Designing a minibinder against the anti-CBASS protein Acb1

Target, Acb1 from the Rhizobium/Agrobacterium group: MFVSKPLLNHDEFLVWAKSEGFADTVASDKLHVTIATSHGMVNWEQILPCVSDLTVRVGGRRSVRNFGGVIVLIFGCQRLTQRHAEFRRLGMSWDFPSYTPHISFAFDEGVDLAKIQPFLGQLHFGPECFQVDTMHSLGFSPFMD

Starting binder, 72 residues: MSPELKELFALQERFKKIEGPVFQFTGKDGKTYWIVPRGGKFAIFTDPNNLKSPNYTPYTLEETKKIVLEKR

Co-folded model of the target and the binder:
């Protein structure tokens, strides 16, 4: 189970990605930020879904990194970090040492990441979306697409 | 019906009476489908920019189940 917000300005983001030389990009309907995961059943009565959009302002410190063949944009957002902590307090799992908001947007094809200017535009995210994946051991990593 | 689909529909049943979460799944065509509870029925979208749109076909729970079975 994944809790995520879809990227609504995905076309603007992909224009940037292609302008930086990425050709093998994630489809526009797959661009998102993950907030939390779950390995088991979740008590949905204790979770109040966030149905509002989230805007991350232009600028700020961002970076582009290669995570095991998947290219990600790392960005800061205190509201996402706080929301992740809320899900963790309710018993949801997280497979990594810390939570850092990021968007997986491309696959490694040899682009020199040292030369990339990160996307500094606004990030506009939609409501929380819940994906049930019963092949969950195979689908947990955002890098296993 | 697969166990995965039964779980998805059980979650939707529990949220049909409150402002509920958006659910998503990947269809066999590779596309993302979003299921949004609306007024005791469900909207289905393929564009995340439409998740709050007033323009939708209202599906009953049984119609929604049928569509998910056809797409997945």
């Amino acid at each position: 189970m994944f809790v995520s917000k879809p990227l609504l300005n995905h076309d603007e983001f992909l224009v940037w990605a292609k302008s930086e030389g990425f050709a093998d990009t994630v489809a526009s309907d797959k661009l998102h930020v993950t907030i939390a995961t779950s390995h088991g059943m979740v008590n949905w009565e204790q979770i109040l879904p966030c149905v509002s959009d989230l805007t991350v302002r232009v600028g700020g410190r961002r970076s582009v990194r290669n995570f095991g063949g998947v290219i990600v944009l790392i960005f800061g957002c205190q509201r996402l970090t706080q929301r992740h902590a809320e899900f963790r307090r309710l018993g949801m799992s997280w497979d990594f040492p810390s939570y850092t908001p990021h968007i997986s947007f491309a696959f490694d094809e040899g682009v020199d990441l040292a030369k990339i200017q990160p996307f500094l535009g606004q990030l506009h995210f939609g409501p929380e979306c819940f994906q049930v994946d019963t092949m969950h051991s195979l689908g947990f990593s955002p890098f296993m697409d | 019906m697969s166990p995965e689909l039964k779980e998805l529909f059980a979650l939707q049943e529990r949220f049909k009476k409150i402002e509920g979460p958006v659910f998503q799944f990947t269809g066999k065509d590779g596309k993302t489908y979003w299921i949004v509870p609306r007024g005791g029925k469900f909207a289905i979208f393929t564009d995340p920019n439409n998740l709050k749109s007033p323009n939708y076909t209202p599906y009953t729970l049984e119609e929604t189940k049928k569509i998910v079975l056809e797409k997945r």

The site centred on the target strand containing Cys129, Phe130 and Gln131, with which the binder's first strand paired through backbone hydrogen bonds. The binder's first helix lay against target Trp44 and Val132, while its second strand met the charged target residues Asp29 and Lys30.

All structures and binding effects described here were computed, and none was measured. Each design was made from, and compared with, the best one so far, called the parent.

1. V22I/T32E was predicted to be severely damaging. In the parent, binder Val22 rested on target Pro127 and Cys129, and binder Thr32 hydrogen-bonded to target Asp29 and Lys30. The variant could not be placed reliably. A carboxylate beside Asp29 may have been repelled, though the larger isoleucine could also have contributed.

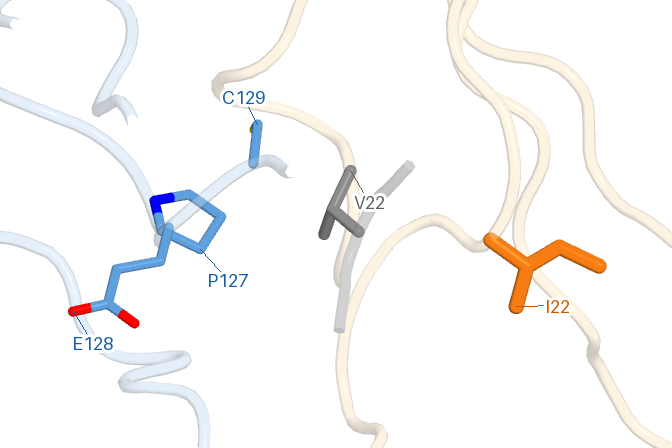
V22I laid onto the parent's pose, with the old side chain gray, the new one orange, and target Pro127, Glu128 and Cys129 blue. The close-ups each come from a single predicted structure, whose polar contacts are dashed; some don't hold up in repeat predictions, and the text doesn't count them.

2. L8Y/P21A was expected to enhance affinity, and this design became the parent. Binder position 8, in the first helix, made no lasting contact as either residue. On the first strand, Pro21 had touched target Pro49 and Phe130, whereas Ala21 met target Trp44. The binder shifted, bringing its Arg14 and Ile18 against target Phe140. Removing proline may have relaxed the strand, but neither change was tested alone.

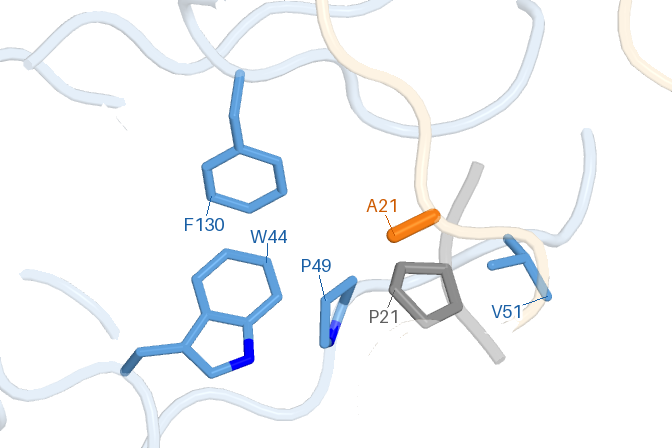
P21A with target Trp44, Pro49, Val51 and Phe130.

3. With T32S/K71L, binding was far less likely, by the model, and no dependable pose emerged. Serine kept the hydroxyl that binder Thr32 offered to target Asp29 and Lys30, and binder Lys71, in the second helix, had no regular partner. The contacts did not explain the loss.

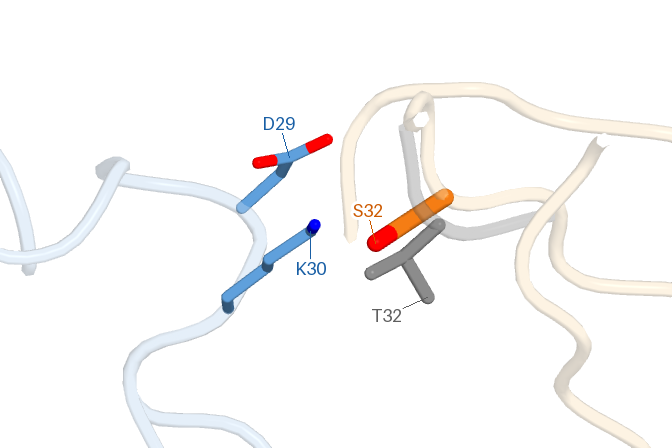
T32S with target Asp29 and Lys30.

4. F23E/R72Q was expected to reduce affinity greatly. Binder Phe23 had nestled against target Trp44, Phe130, Thr134 and Met135, and the binder's terminal Arg72 had formed a salt bridge with target Asp133. The new pose was uncertain. Putting a charge in largely nonpolar surroundings was a plausible cause, perhaps compounded by losing the ion pair.

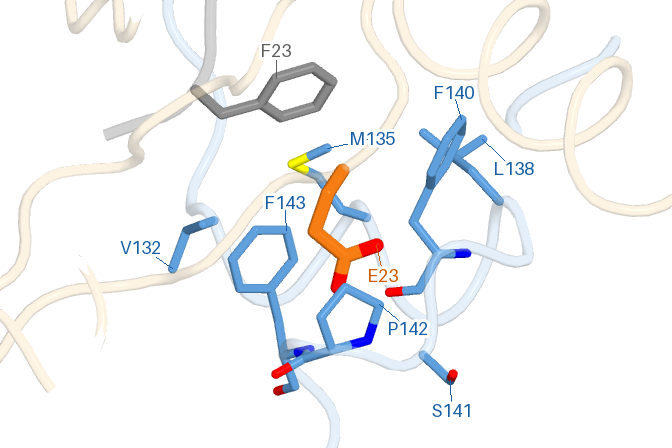
F23E laid onto the parent's pose, near target Val132, Met135, Leu138 and Phe140.

5. R14L/L61I was predicted to be tolerated, without gain, so the parent stayed. In a shifted pose, binder Leu14 lay against target Trp44 and Glu45, whereas arginine had met Phe140. Binder position 61, in the second helix, left target Phe140 and Pro142, while binder Glu4 reached target Met1 and Val132. Gains and losses apparently balanced.

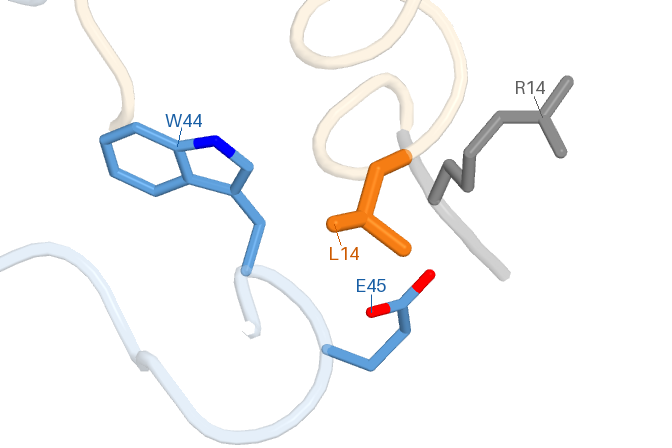
R14L with target Trp44 and Glu45, the parent laid onto the new pose.

6. D47R/L69K made the design much less likely to bind, by the model. Binder Asp47, in a loop, had only grazed target His10, as binder Leu69 had target Asp145. Both changes added positive charge, but such faint contacts did not account for the absence of a credible pose.

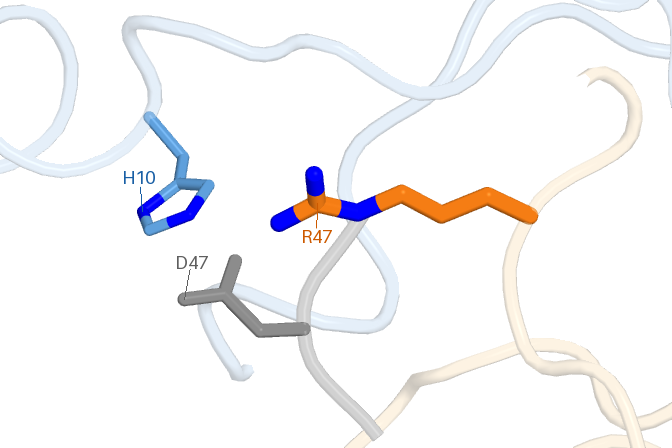
D47R laid onto the parent's pose, beside target His10.

7. Q24N/F25Y, on the first strand, was expected to reduce affinity. Binder Gln24 had made backbone hydrogen bonds with target Phe130 and Val132. The shorter Asn24 retained the pairing with Phe130 only, and bonded to target Gln131 in place of Ser4. Binder Tyr25 scarcely reached Val132, where phenylalanine had packed. The shifted pose suggested looser strand pairing.

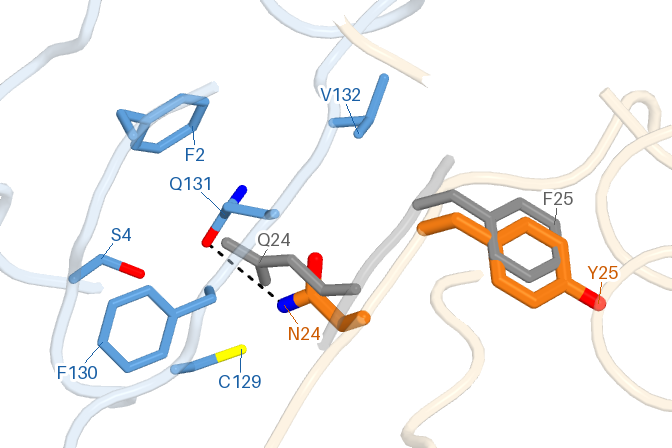
Q24N/F25Y with target Ser4, Phe130, Gln131 and Val132.

8. N49D/L69F was predicted to be highly damaging. Binder Asn49, in a loop, had lain against target Leu8 and hydrogen-bonded to its backbone, while binder Leu69 was peripheral. Neither replacement held a contact. Aspartate lacks the amide's hydrogen-bond donor, which may have released the loop.

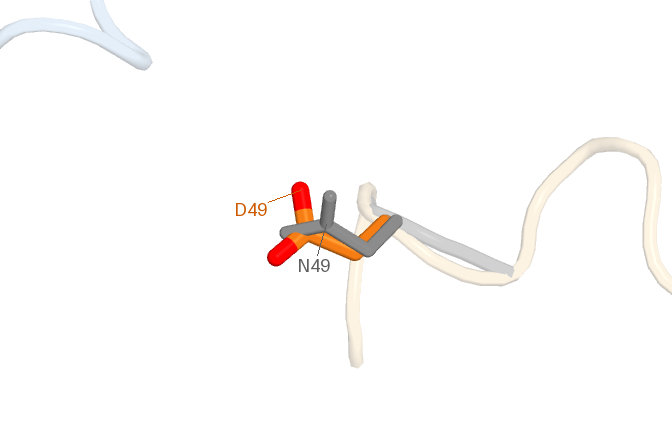
N49D, the parent laid onto the new pose, with no target residue near enough to draw.

9. A large reduction in affinity was expected for T32S/L51S, which yielded no trustworthy pose. The binder kept a hydroxyl at position 32 but gave up the loop leucine that had covered target Pro127. Losing this nonpolar contact may have mattered, although its effect could not be separated from that of T32S.

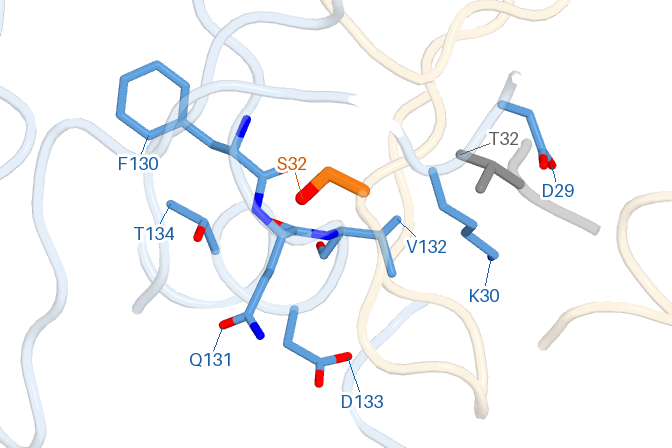
T32S laid onto the parent's pose, near target Asp29, Lys30 and Phe130 through Thr134.

10. R14Y/G20I was far less likely to bind, by the model. Binder position 14 moved from target Phe140 to Glu45. Binder Ile20 met target Leu48 and Pro49, whereas glycine had merely brushed Val51. Meanwhile binder Ile18 and Phe23 parted from target Phe140 and Trp44, respectively. Despite its new contacts, a branched residue may have strained a backbone suited to glycine.

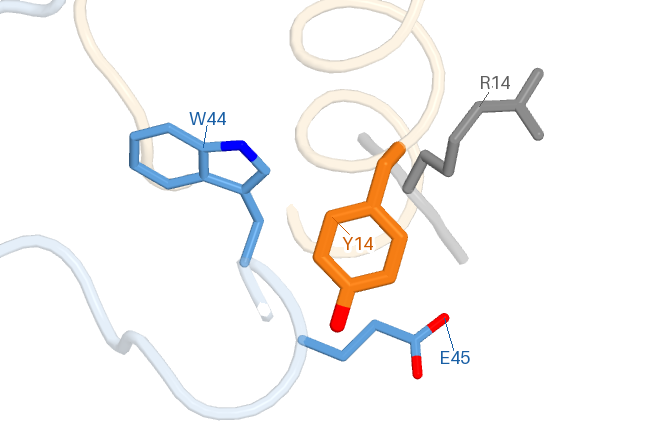
R14Y with target Trp44 and Glu45, the parent laid onto the new pose.

11. L11M/R72K was expected to leave affinity about unchanged and was not kept. Binder Met11 settled against target Phe140, which leucine had hardly reached. Binder Lys72 preserved the positive charge but not the salt bridge to target Asp133. The two effects may have cancelled, or both may have been small.

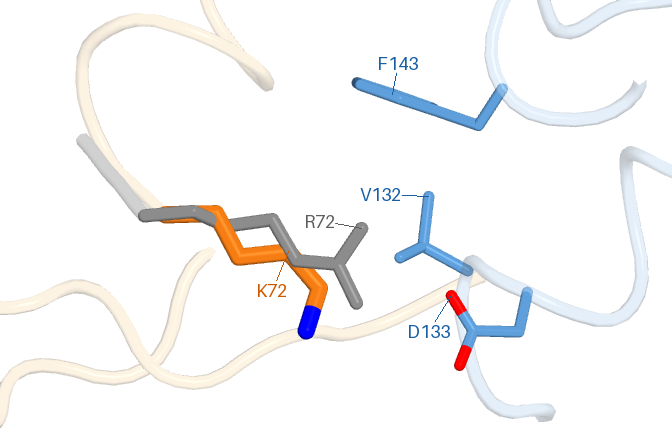
R72K with target Val132, Asp133 and Phe143.

12. T26Q/R72W was predicted to be damaging. Binder Thr26, on the first strand, had hydrogen-bonded to target Lys30, and the longer glutamine did not. Binder Trp72 traded the salt bridge for packing along target Val132, Asp133 and Thr134, and the pose moved. The added surface seemingly failed to repay the lost polar interactions.

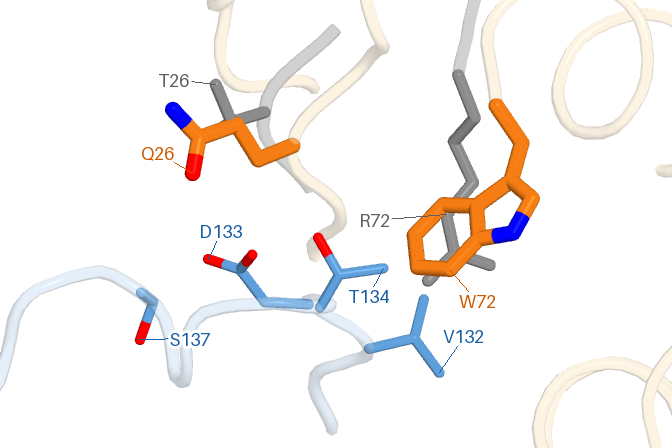
T26Q/R72W with target Val132, Asp133, Thr134 and Ser137, the parent laid onto the new pose.

13. Reduced affinity was expected from I18V/T64V. The binder's loop residue Ile18 had touched target Trp44 and Phe140, but as the pose shifted the smaller valine met Pro49 instead. In the binder's second helix, position 64 lost target Phe143. Poorer packing on these aromatic rings offered one possible explanation.

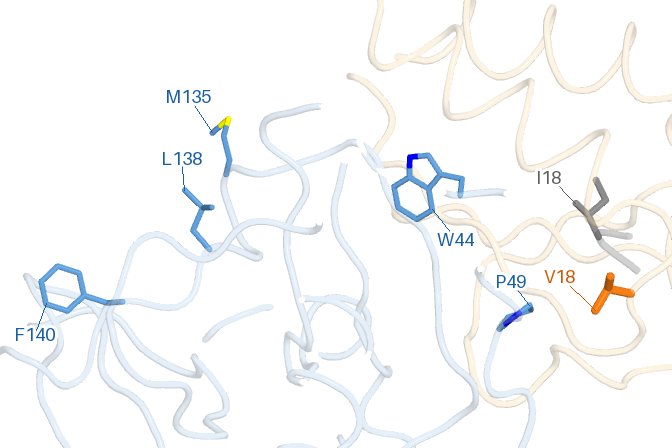
I18V with target Trp44, Pro49 and Phe140.

14. F15W/F25S was predicted to be very damaging. Binder Phe15, in the first helix, had contacted target Phe140, and binder Phe25 had contacted target Val132. No convincing complex was found. Tryptophan may have crowded the first position, while serine removed most of the nonpolar surface at the second.

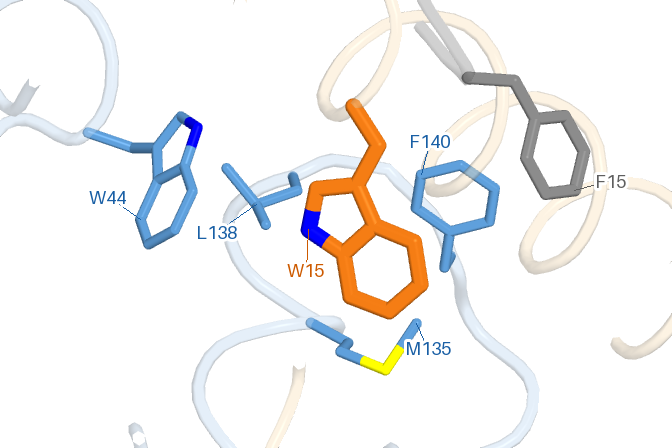
F15W laid onto the parent's pose, near target Trp44, Met135, Leu138 and Phe140.

15. By the model, V22Y/L61I was much less likely to bind. Binder Tyr22 retained valine's contacts with target Pro127, Cys129 and Phe130, but the pose shifted and binder Ile61 again lost touch with the target. Since L61I had been tolerated in design 5, suspicion fell on tyrosine's bulk in the paired strand.

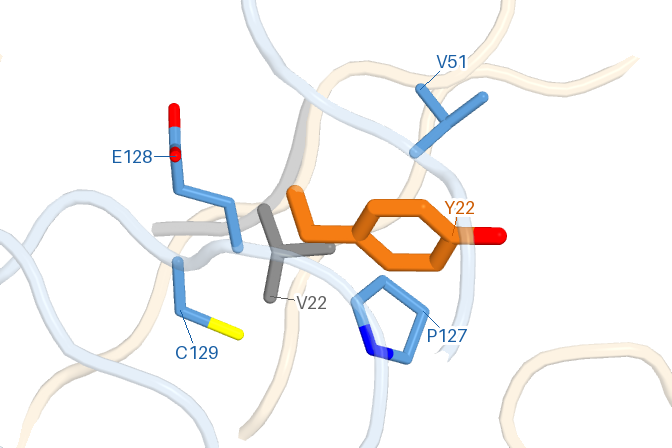
V22Y with target Val51, Pro127, Glu128 and Cys129.

16. F15V/N49W was expected to reduce affinity sharply. Binder Val15 no longer reached target Phe140. Binder Trp49 still leaned on target Leu8 but lacked asparagine's hydrogen bond to its backbone. Either loss could have been responsible.

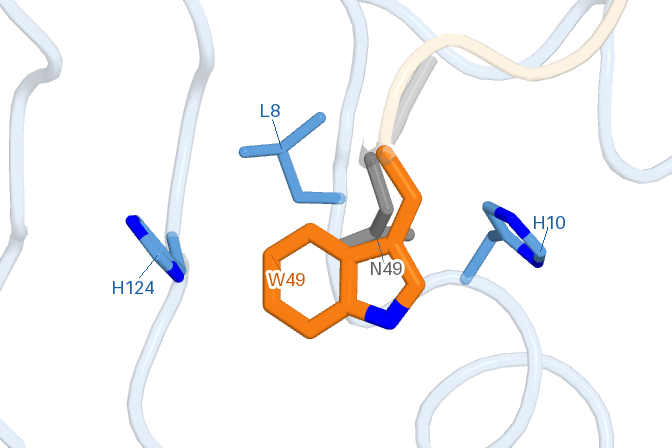
N49W with target Leu8, His10 and His124.

17. T32S/P37A was predicted to be advantageous, and both changes were kept. Binder Ser32 reproduced threonine's hydrogen bonds to target Asp29 and Lys30, while position 37, also on the second strand, had no persistent contact before or after. The binder shifted, its Arg14 and Ile18 leaving target Phe140 and its Glu4 engaging target Met1 and Val132. T32S had also appeared in designs 3 and 9, so the accompanying change seemed decisive. Removing proline perhaps let the strand settle.

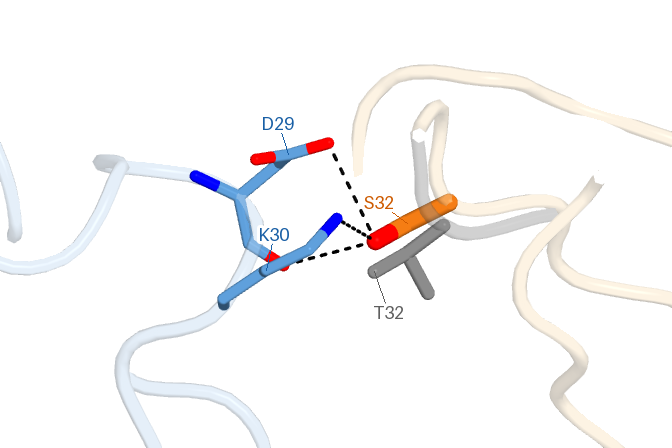
T32S beside target Asp29 and Lys30.

Design 17 was the best overall. It carried L8Y/P21A/T32S/P37A, had a confidently modelled interface, and was predicted to be far more likely to bind than the starting binder.

Final binder: MSPELKEYFALQERFKKIEGAVFQFTGKDGKSYWIVARGGKFAIFTDPNNLKSPNYTPYTLEETKKIVLEKR

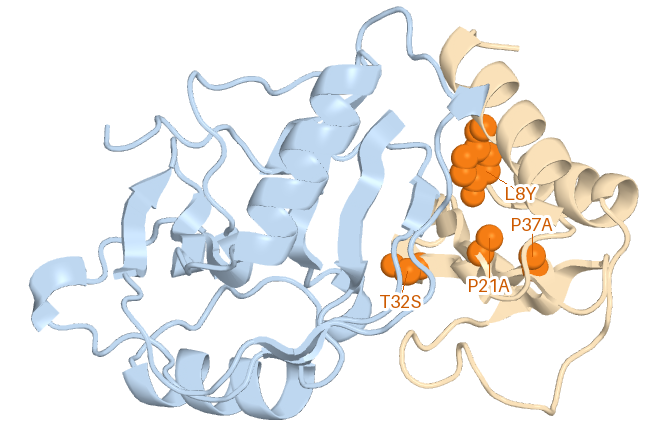
The final complex, with the target pale blue, the binder pale orange and side chains that differ from the start as orange spheres.

The predictions favored a binder strand paired with target Phe130 and Val132, bearing a compact nonpolar Val22, an aromatic Phe23 and Gln24. Beside it, the binder's first helix laid Tyr8, Leu11 and Phe15 across a nonpolar target surface of Met1, Trp44, Pro49, Phe130 and Val132, with hydrogen bonds from binder Glu4 and Glu7. Elsewhere the favored binder offered a small hydroxyl residue at position 32 to target Asp29 and Lys30, an amide at 49 to the backbone of target Leu8, leucine at 51 to target Pro127, and lysine at 52 to target Asp53.

Both predicted gains included replacing a strand proline with alanine. The predictions disfavored binders with larger residues at 20 or 22, acidic residues at 23, 32 or 49, or replacements for Phe15 and Phe25. Because changes always came in pairs, these preferences for single positions remained inferences.